# Substitutions in a minibinder against uracil phosphoribosyltransferase

The binder covers a patch of uracil phosphoribosyltransferase where helices, strands and loops meet, presenting a mixture of aromatic, aliphatic and positively charged side chains. This target is a pyrimidine salvage enzyme, here from the Bacteroidota/Chlorobiota group, and its partner is a helical minibinder of 67 residues. No measurements stand behind the structures or binding outcomes that follow; all are computed predictions.

Target sequence: MKKIKLISHPLVQHYLSVMRDKKTPQAEFKESLDRISYILAAESFSSLKLVNKSVNTPFKKIEGKKINETIVLLPILRAGLGLTKGFTDLYPEIITSHIGIYRDEKSLKPVQYYFRFPKIQNKKDATVIILDPMIATGGSVIFTIEYLLNMGIRKIKVVSLLCAPEGIEAIEKRFGKNEKKYIEITSCSLDEKLNEKGYIIPGLGDAGDRIFGT

Starting binder sequence: MSNSLAEEEVQIFLDIVREMAEDGDIQIEAVKRYLKIVKEEASKGTLKKLVKEIEKILEEEEKKAKQ

A model of the two together, with the target as the first chain:
Amino acid sequence: MKKIKLISHPLVQHYLSVMRDKKTPQAEFKESLDRISYILAAESFSSLKLVNKSVNTPFKKIEGKKINETIVLLPILRAGLGLTKGFTDLYPEIITSHIGIYRDEKSLKPVQYYFRFPKIQNKKDATVIILDPMIATGGSVIFTIEYLLNMGIRKIKVVSLLCAPEGIEAIEKRFGKNEKKYIEITSCSLDEKLNEKGYIIPGLGDAGDRIFGT
Amino acid sequence: MSNSLAEEEVQIFLDIVREMAEDGDIQIEAVKRYLKIVKEEASKGTLKKLVKEIEKILEEEEKKAKQ
Repeated sequence: MKKIKLISHPLVQHYLSVMRDKKTPQAEFKESLDRISYILAAESFSSLKLVNKSVNTPFKKIEGKKINETIVLLPILRAGLGLTKGFTDLYPEIITSHIGIYRDEKSLKPVQYYFRFPKIQNKKDATVIILDPMIATGGSVIFTIEYLLNMGIRKIKVVSLLCAPEGIEAIEKRFGKNEKKYIEITSCSLDEKLNEKGYIIPGLGDAGDRIFGT
Repeated sequence: MSNSLAEEEVQIFLDIVREMAEDGDIQIEAVKRYLKIVKEEASKGTLKKLVKEIEKILEEEEKKAKQ
């Protein structure tokens, strides 16, 4: 696994501070997240493959470029939906799929309740971008990565807003050297720790609640 | 003009519930957990309508599971 990419863009730092503030109302919180999602999308798209494409300008024919890569956006429901806007606005041709996961109260293990992955021909060349604003324990992300690897996906980008060291360590421990090379993690901050209830500290509270106004 | 993020989320979940019911593999516990969260938060007519549609599907699927 490549080392975690931490995005320190000034606008990301600015809007993340807005989101961390407990007094920020829901509308401003969501708008700040949307703006961060554009920067996260631009960063995530920076390695997309291009091919040459003939382009007729009003004045002459030139050799332009076209994206030549299958990309699947995969928000983990529900909070992952909050990160989608930048990706879908910047690249509307992106294929969006969803994975629904909840934590079983008895076993404390993730339980997948929904996943419909699109049929794609060249799984080894497809890129899947997992969206989860909070990598706390890492359980949902680990579950999703396992599922994708088992399907034959070999280019996995995990994009988050905040992560805890515990969650990153759990991901690193779960996957061996041969699997880690397929996985890349991008986040805006590596926070201090998890508290006793599994919240990221200093964090910003419950991302799902603040994104959706609950 | 577009739905709020909360309405968009509930619509996506409704589509998911419909798909699970169509495939015959509905996760009743997951749907119940989700409904509990969103019913406490839903205060507007559009959200209430979407929540009612999910509730209807859940009730129908629970009857099938008890048969």

Each candidate is made from the best design so far, the incumbent, and is compared with it.

## A6S and Q27K

With A6S and Q27K, predicted binding comes out weaker than for the starting design. Binder position 6, in the first helix, gains a hydroxyl, while position 27, in a loop, gains a positive charge. Neither design can be placed reliably on the target, so contacts cannot explain the difference. Both substitutions are dropped.

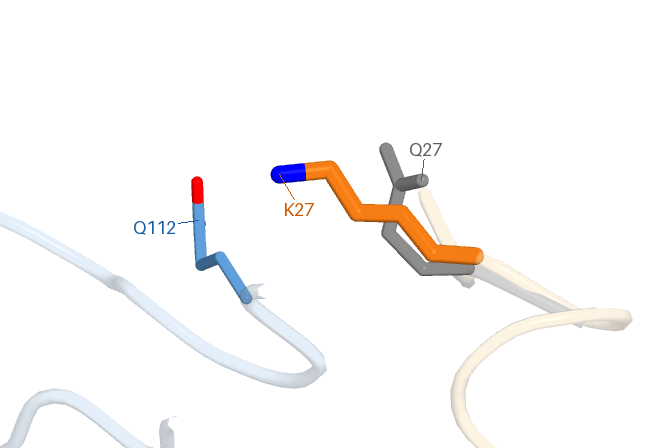
Q27K near target Q112, with the old binder laid onto the new pose; in close-ups, the old side chain is gray, the new one orange and target residues blue. In every panel, a dashed line is a polar contact in that particular model; the description keeps to bonds found in a majority of the models.

## A6N and E9F

The variant with A6N and E9F shows better predicted binding. Unlike the starting design, it settles into a defined position on the target. In the binder's first helix, N6 rests against target F212 and hydrogen-bonds to its backbone, while F9 lies against target L77, R78, L81 and F212.

An aromatic ring plausibly suits this largely nonpolar patch better than glutamate, whose charge is costly to remove from water, and asparagine offers a hydrogen bond that alanine's side chain cannot. Because the substitutions arrive together, neither can take sole credit. Both pass into the new incumbent.

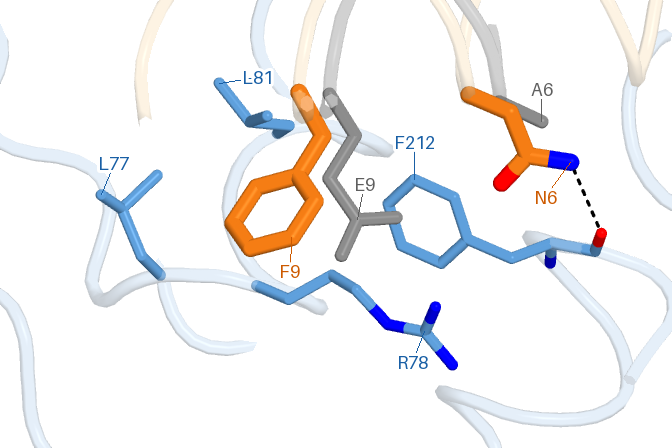
E9F and A6N with target L77, R78, L81 and F212.

## I12S

I12S is classed as strongly affinity-reducing in the prediction. The incumbent's I12, in the first helix, touches target L81 and H98; with serine there, the binder has no dependable placement. A small polar side chain probably leaves uncovered the surface that isoleucine buries. I12 stays.

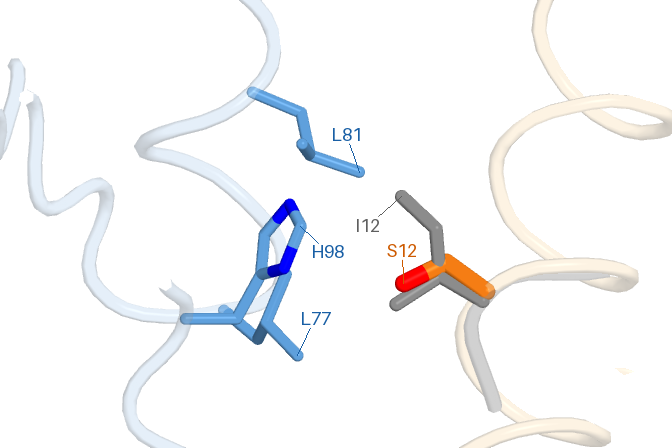
I12S near target L77, L81 and H98, with the variant laid onto the earlier design's pose.

## D25S

With D25S, computed binding comes out about equal to the incumbent's. Binder D25 sits in a loop and has no lasting partner in this design, whereas S25 hydrogen-bonds to target R116. An exposed hydrogen bond often just replaces one to water, which may be why the added contact brings no clear gain. D25 is retained.

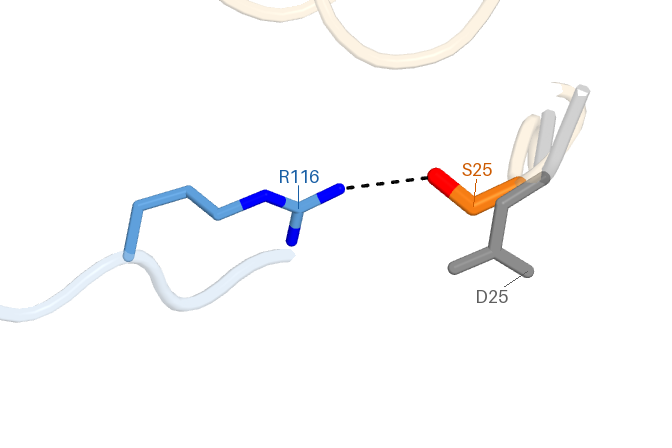
D25S beside target R116.

## I16S

The I16S variant shows better modelled binding. In the first helix, I16 leans on target Y114, while S16 instead hydrogen-bonds to target Y113 and sits against F115.

The effect spreads. Binder I12 now reaches target F115, binder V31 meets target Y113, and binder Y34 meets target G100. In exchange, the binder gives up the hydrogen bond from E19 to target Y114, the contact of A30 with target Y113, and the salt bridge from R33 to target E105. The smaller side chain seems to let the first two helices seat differently. S16 joins the incumbent.

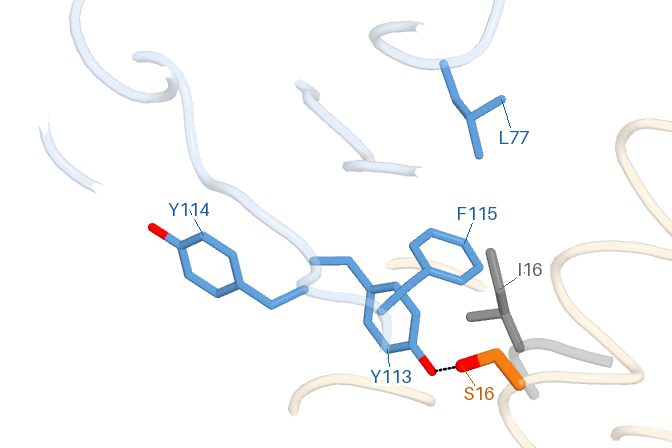
I16S with target L77, Y113, Y114 and F115.

## D25E and R33K

The combination of D25E and R33K is predicted to be affinity-reducing. In the binder loop, D25 only grazes target R116, and the longer E25 forms a salt bridge with it. In the second helix, R33 both lies against target Y102 and hydrogen-bonds to it; K33 keeps the packing, loses the bond and pairs with target D104.

Meanwhile, binder S16 shifts from target Y113 and F115 to Y114, and binder I12 leaves target F115. The new salt bridges apparently fail to offset these losses, though this candidate cannot separate the two substitutions. Neither is kept.

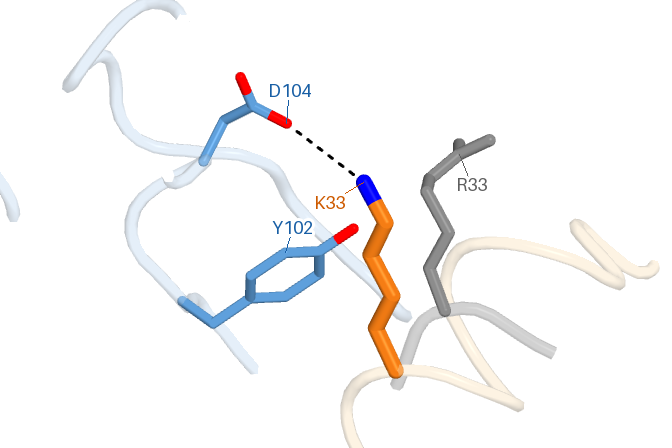
R33K with target Y102 and D104.

## R33K

With R33K alone, predicted binding comes out weaker than for the incumbent. Lysine again touches target Y102 without the hydrogen bond. Binder S16 again trades target Y113 and F115 for Y114, and binder I12 loses target F115. New contacts appear from binder A30 to target Y113 and from binder E41 to target T214.

R33K is thus unfavorable even without D25E. Charge is conserved, so the likely advantage of arginine is the reach and hydrogen-bonding geometry of its guanidinium group. R33 stays.

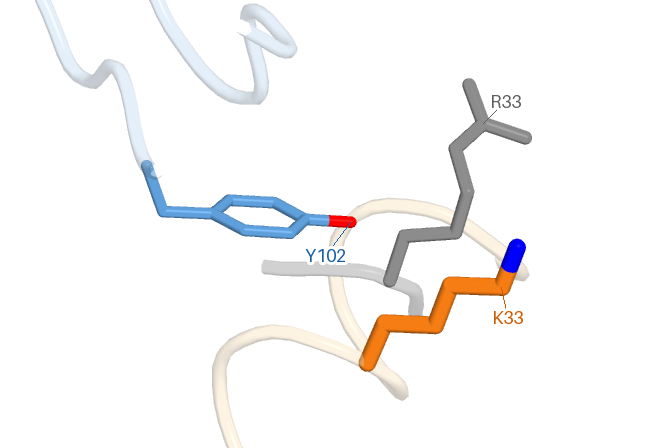
R33K beside target Y102.

## S16L

The S16L variant shows much poorer predicted binding. Leucine removes the hydroxyl that bonds to target Y113 and adds bulk beside target F115, and the binder no longer docks convincingly. Hydrophobicity alone is an inadequate explanation, since isoleucine here does allow a defined complex. Leucine branches farther from the backbone and may crowd the target's aromatic residues more severely. S16 remains.

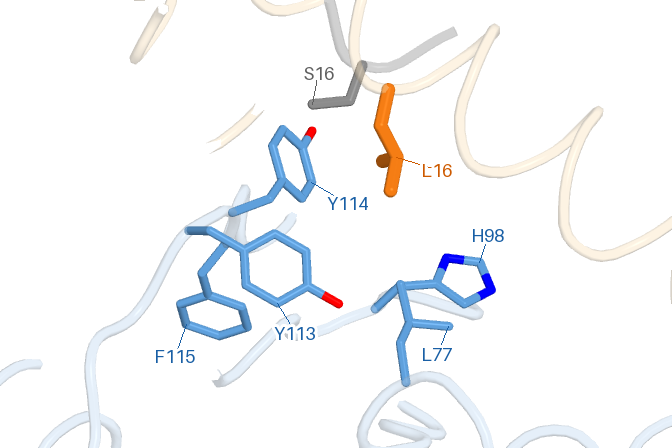
S16L with target L77, H98, Y113, Y114 and F115.

## A30I

The prediction classes A30I as sharply affinity-reducing. Binder A30, in the second helix, just brushes target Y113, and the isoleucine candidate finds no reliable binding position. A light contact need not mean spare room: a bulky, β-branched side chain may obstruct the helix's approach, and it also favors helix formation less than alanine. A30 is retained.

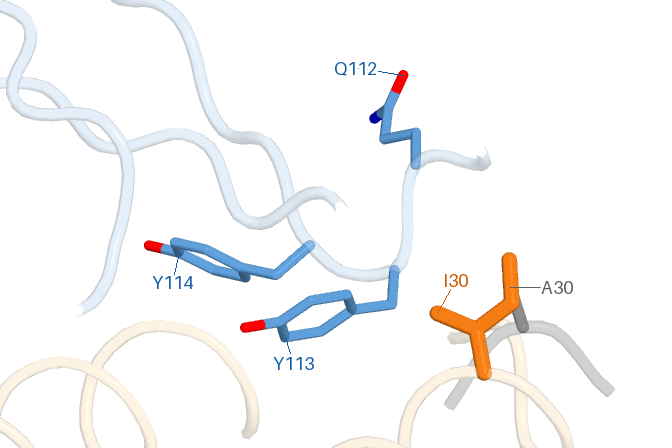
A30I with target Q112, Y113 and Y114.

## D25E and E41D

With D25E and E41D, modelled binding comes out weaker than for the incumbent. This time E25 has no persistent partner, where D25 lightly touches target R116. Binder E41, in the second helix, lies along target R78 and forms a salt bridge with it. The shorter D41 keeps the bridge but rests against target T214 instead.

Binder I12 and S16 both lose target F115, and S16 exchanges its bond to target Y113 for contact with Y114. The incumbent is unchanged.

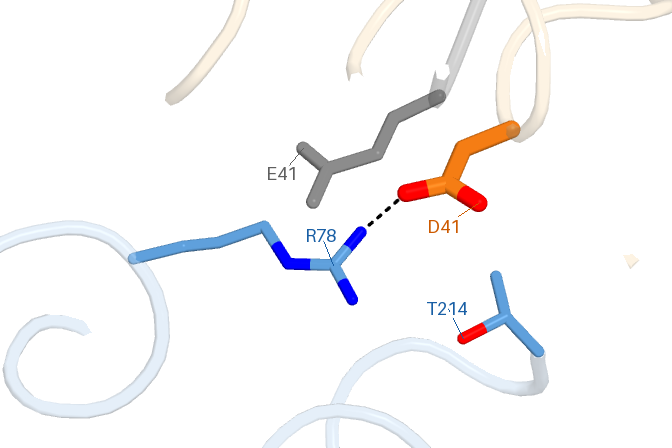
E41D with target R78 and T214.

## E41D

The E41D variant shows poorer predicted binding on its own. D41 again keeps the salt bridge to target R78 while its packing moves to target T214, and binder I12 and S16 shift as in the previous candidate. Binder E19 regains its bond to target Y114, and binder A30 its contact with target Y113, recalling the arrangement before I16S.

Glutamate's extra methylene probably allows both charge pairing and packing at the incumbent's spacing. E41 stays.

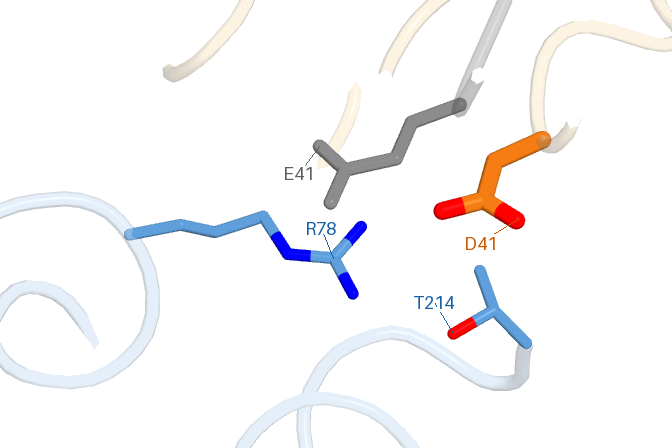
The single substitution E41D beside target R78 and T214.

## A30I and R33K

Together, A30I and R33K are computed to be strongly affinity-reducing. In the incumbent, A30 skims target Y113 and R33 bonds to and lies against target Y102; the candidate yields no trustworthy complex to compare. The result resembles A30I alone, suggesting that lysine at position 33 does not relieve the difficulty with isoleucine. Both are discarded.

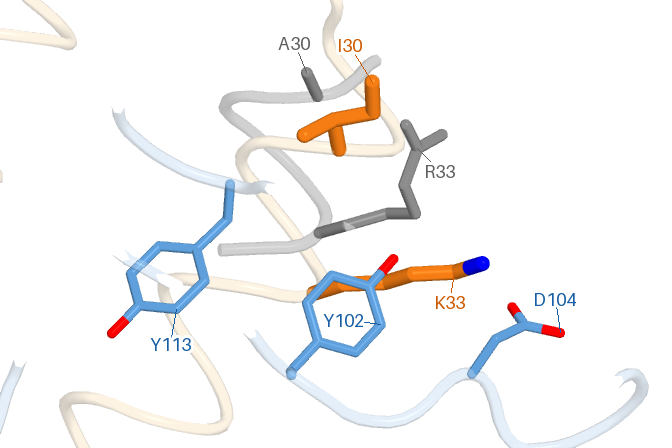
R33K and A30I with target Y102, D104 and Y113.

## M1Q

With M1Q, predicted binding comes out weaker than for the incumbent. Neither residue at the binder's amino terminus holds a stable contact with the target, yet the interface shifts. Binder S16 moves its hydrogen bond from target Y113 to Y114, binder F13 loses target Y113, binder I12 loses target F115, and binder M20 gains target R116. Local contacts do not explain how the terminus would cause this. M1 is kept.

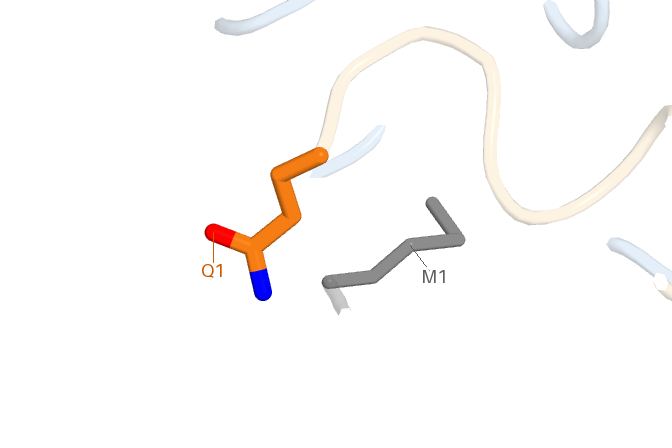
M1Q, with the old binder laid onto the new pose and no target residue close enough to draw.

## L47E

The L47E variant shows far better predicted binding. Position 47 lies in the binder's third helix, where neither leucine nor glutamate steadily engages the target. Elsewhere, binder L5 gains contact with target L81, and binder N6 switches its hydrogen bond from the backbone of target F212 to target R78.

These changes do not readily account for so large a gain. Glutamate might influence how the binder's own helices sit together, but that is conjecture. E47 enters the incumbent.

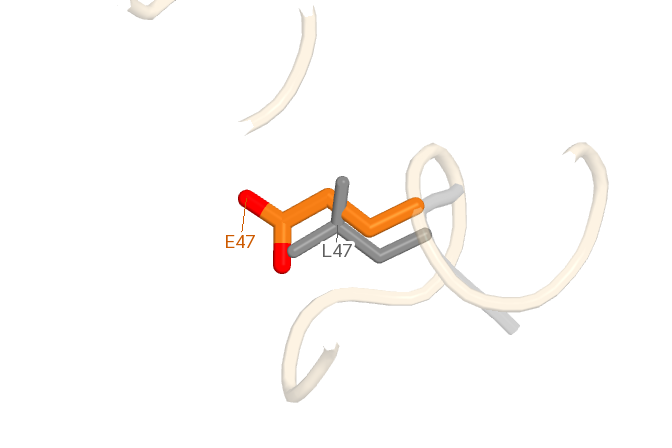
L47E, with no target residue near enough to draw.

## L5V

L5V is classed as severely affinity-reducing in the prediction. Binder L5, early in the first helix, nestles against target K30, L81 and F212, whereas the valine candidate cannot be positioned with confidence. Valine is also nonpolar, but it is probably too short to span this patch, and it is less suited to a helix. L5 stays.

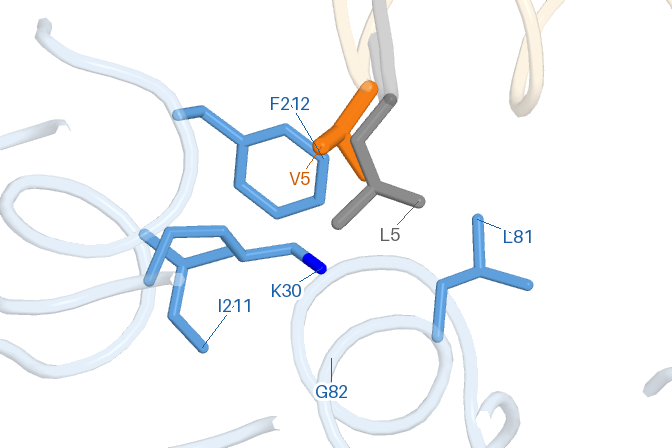
L5V with target K30, L81, G82, I211 and F212.

## What this target wants from a binder

The best design carries A6N, E9F, I16S and L47E. It is predicted to bind far better than the starting design, with a confidently modelled interface.

Final binder sequence: MSNSLNEEFVQIFLDSVREMAEDGDIQIEAVKRYLKIVKEEASKGTEKKLVKEIEKILEEEEKKAKQ

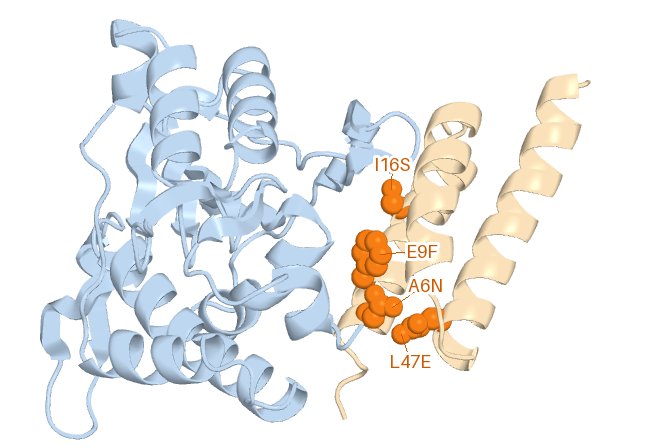
The final complex, with the target pale blue, the binder pale orange and side chains that differ from the start as orange spheres.

The predictions favor substantial nonpolar side chains early in the binder's first helix: L5, F9 and I12 together cover target L77, L81, H98, F115 and F212, while binder N6 supplies an amide to bond with target R78. Farther along, they favor a small hydrogen-bonding residue, S16, facing target Y113 and F115. Binder F13, M20, V31 and Y34 surround these same rings, and binder I37 meets target Y102 and V111, although no candidate tests those positions.

Among charged residues, the predictions favor arginine at binder position 33, near target Y102, and glutamate at 41, against target R78. Binder E19, D23 and D25 form salt bridges with target R116 in the final model, though serine at 25 does about as well in an earlier incumbent. Away from the interface, glutamate at 47 and methionine at 1 are preferred for reasons the contacts leave open.

The changes to avoid in the binder, as modelled, are shrinking L5 or I12, adding bulk at 16 or 30, and replacing R33 or E41 with a shorter residue of the same charge.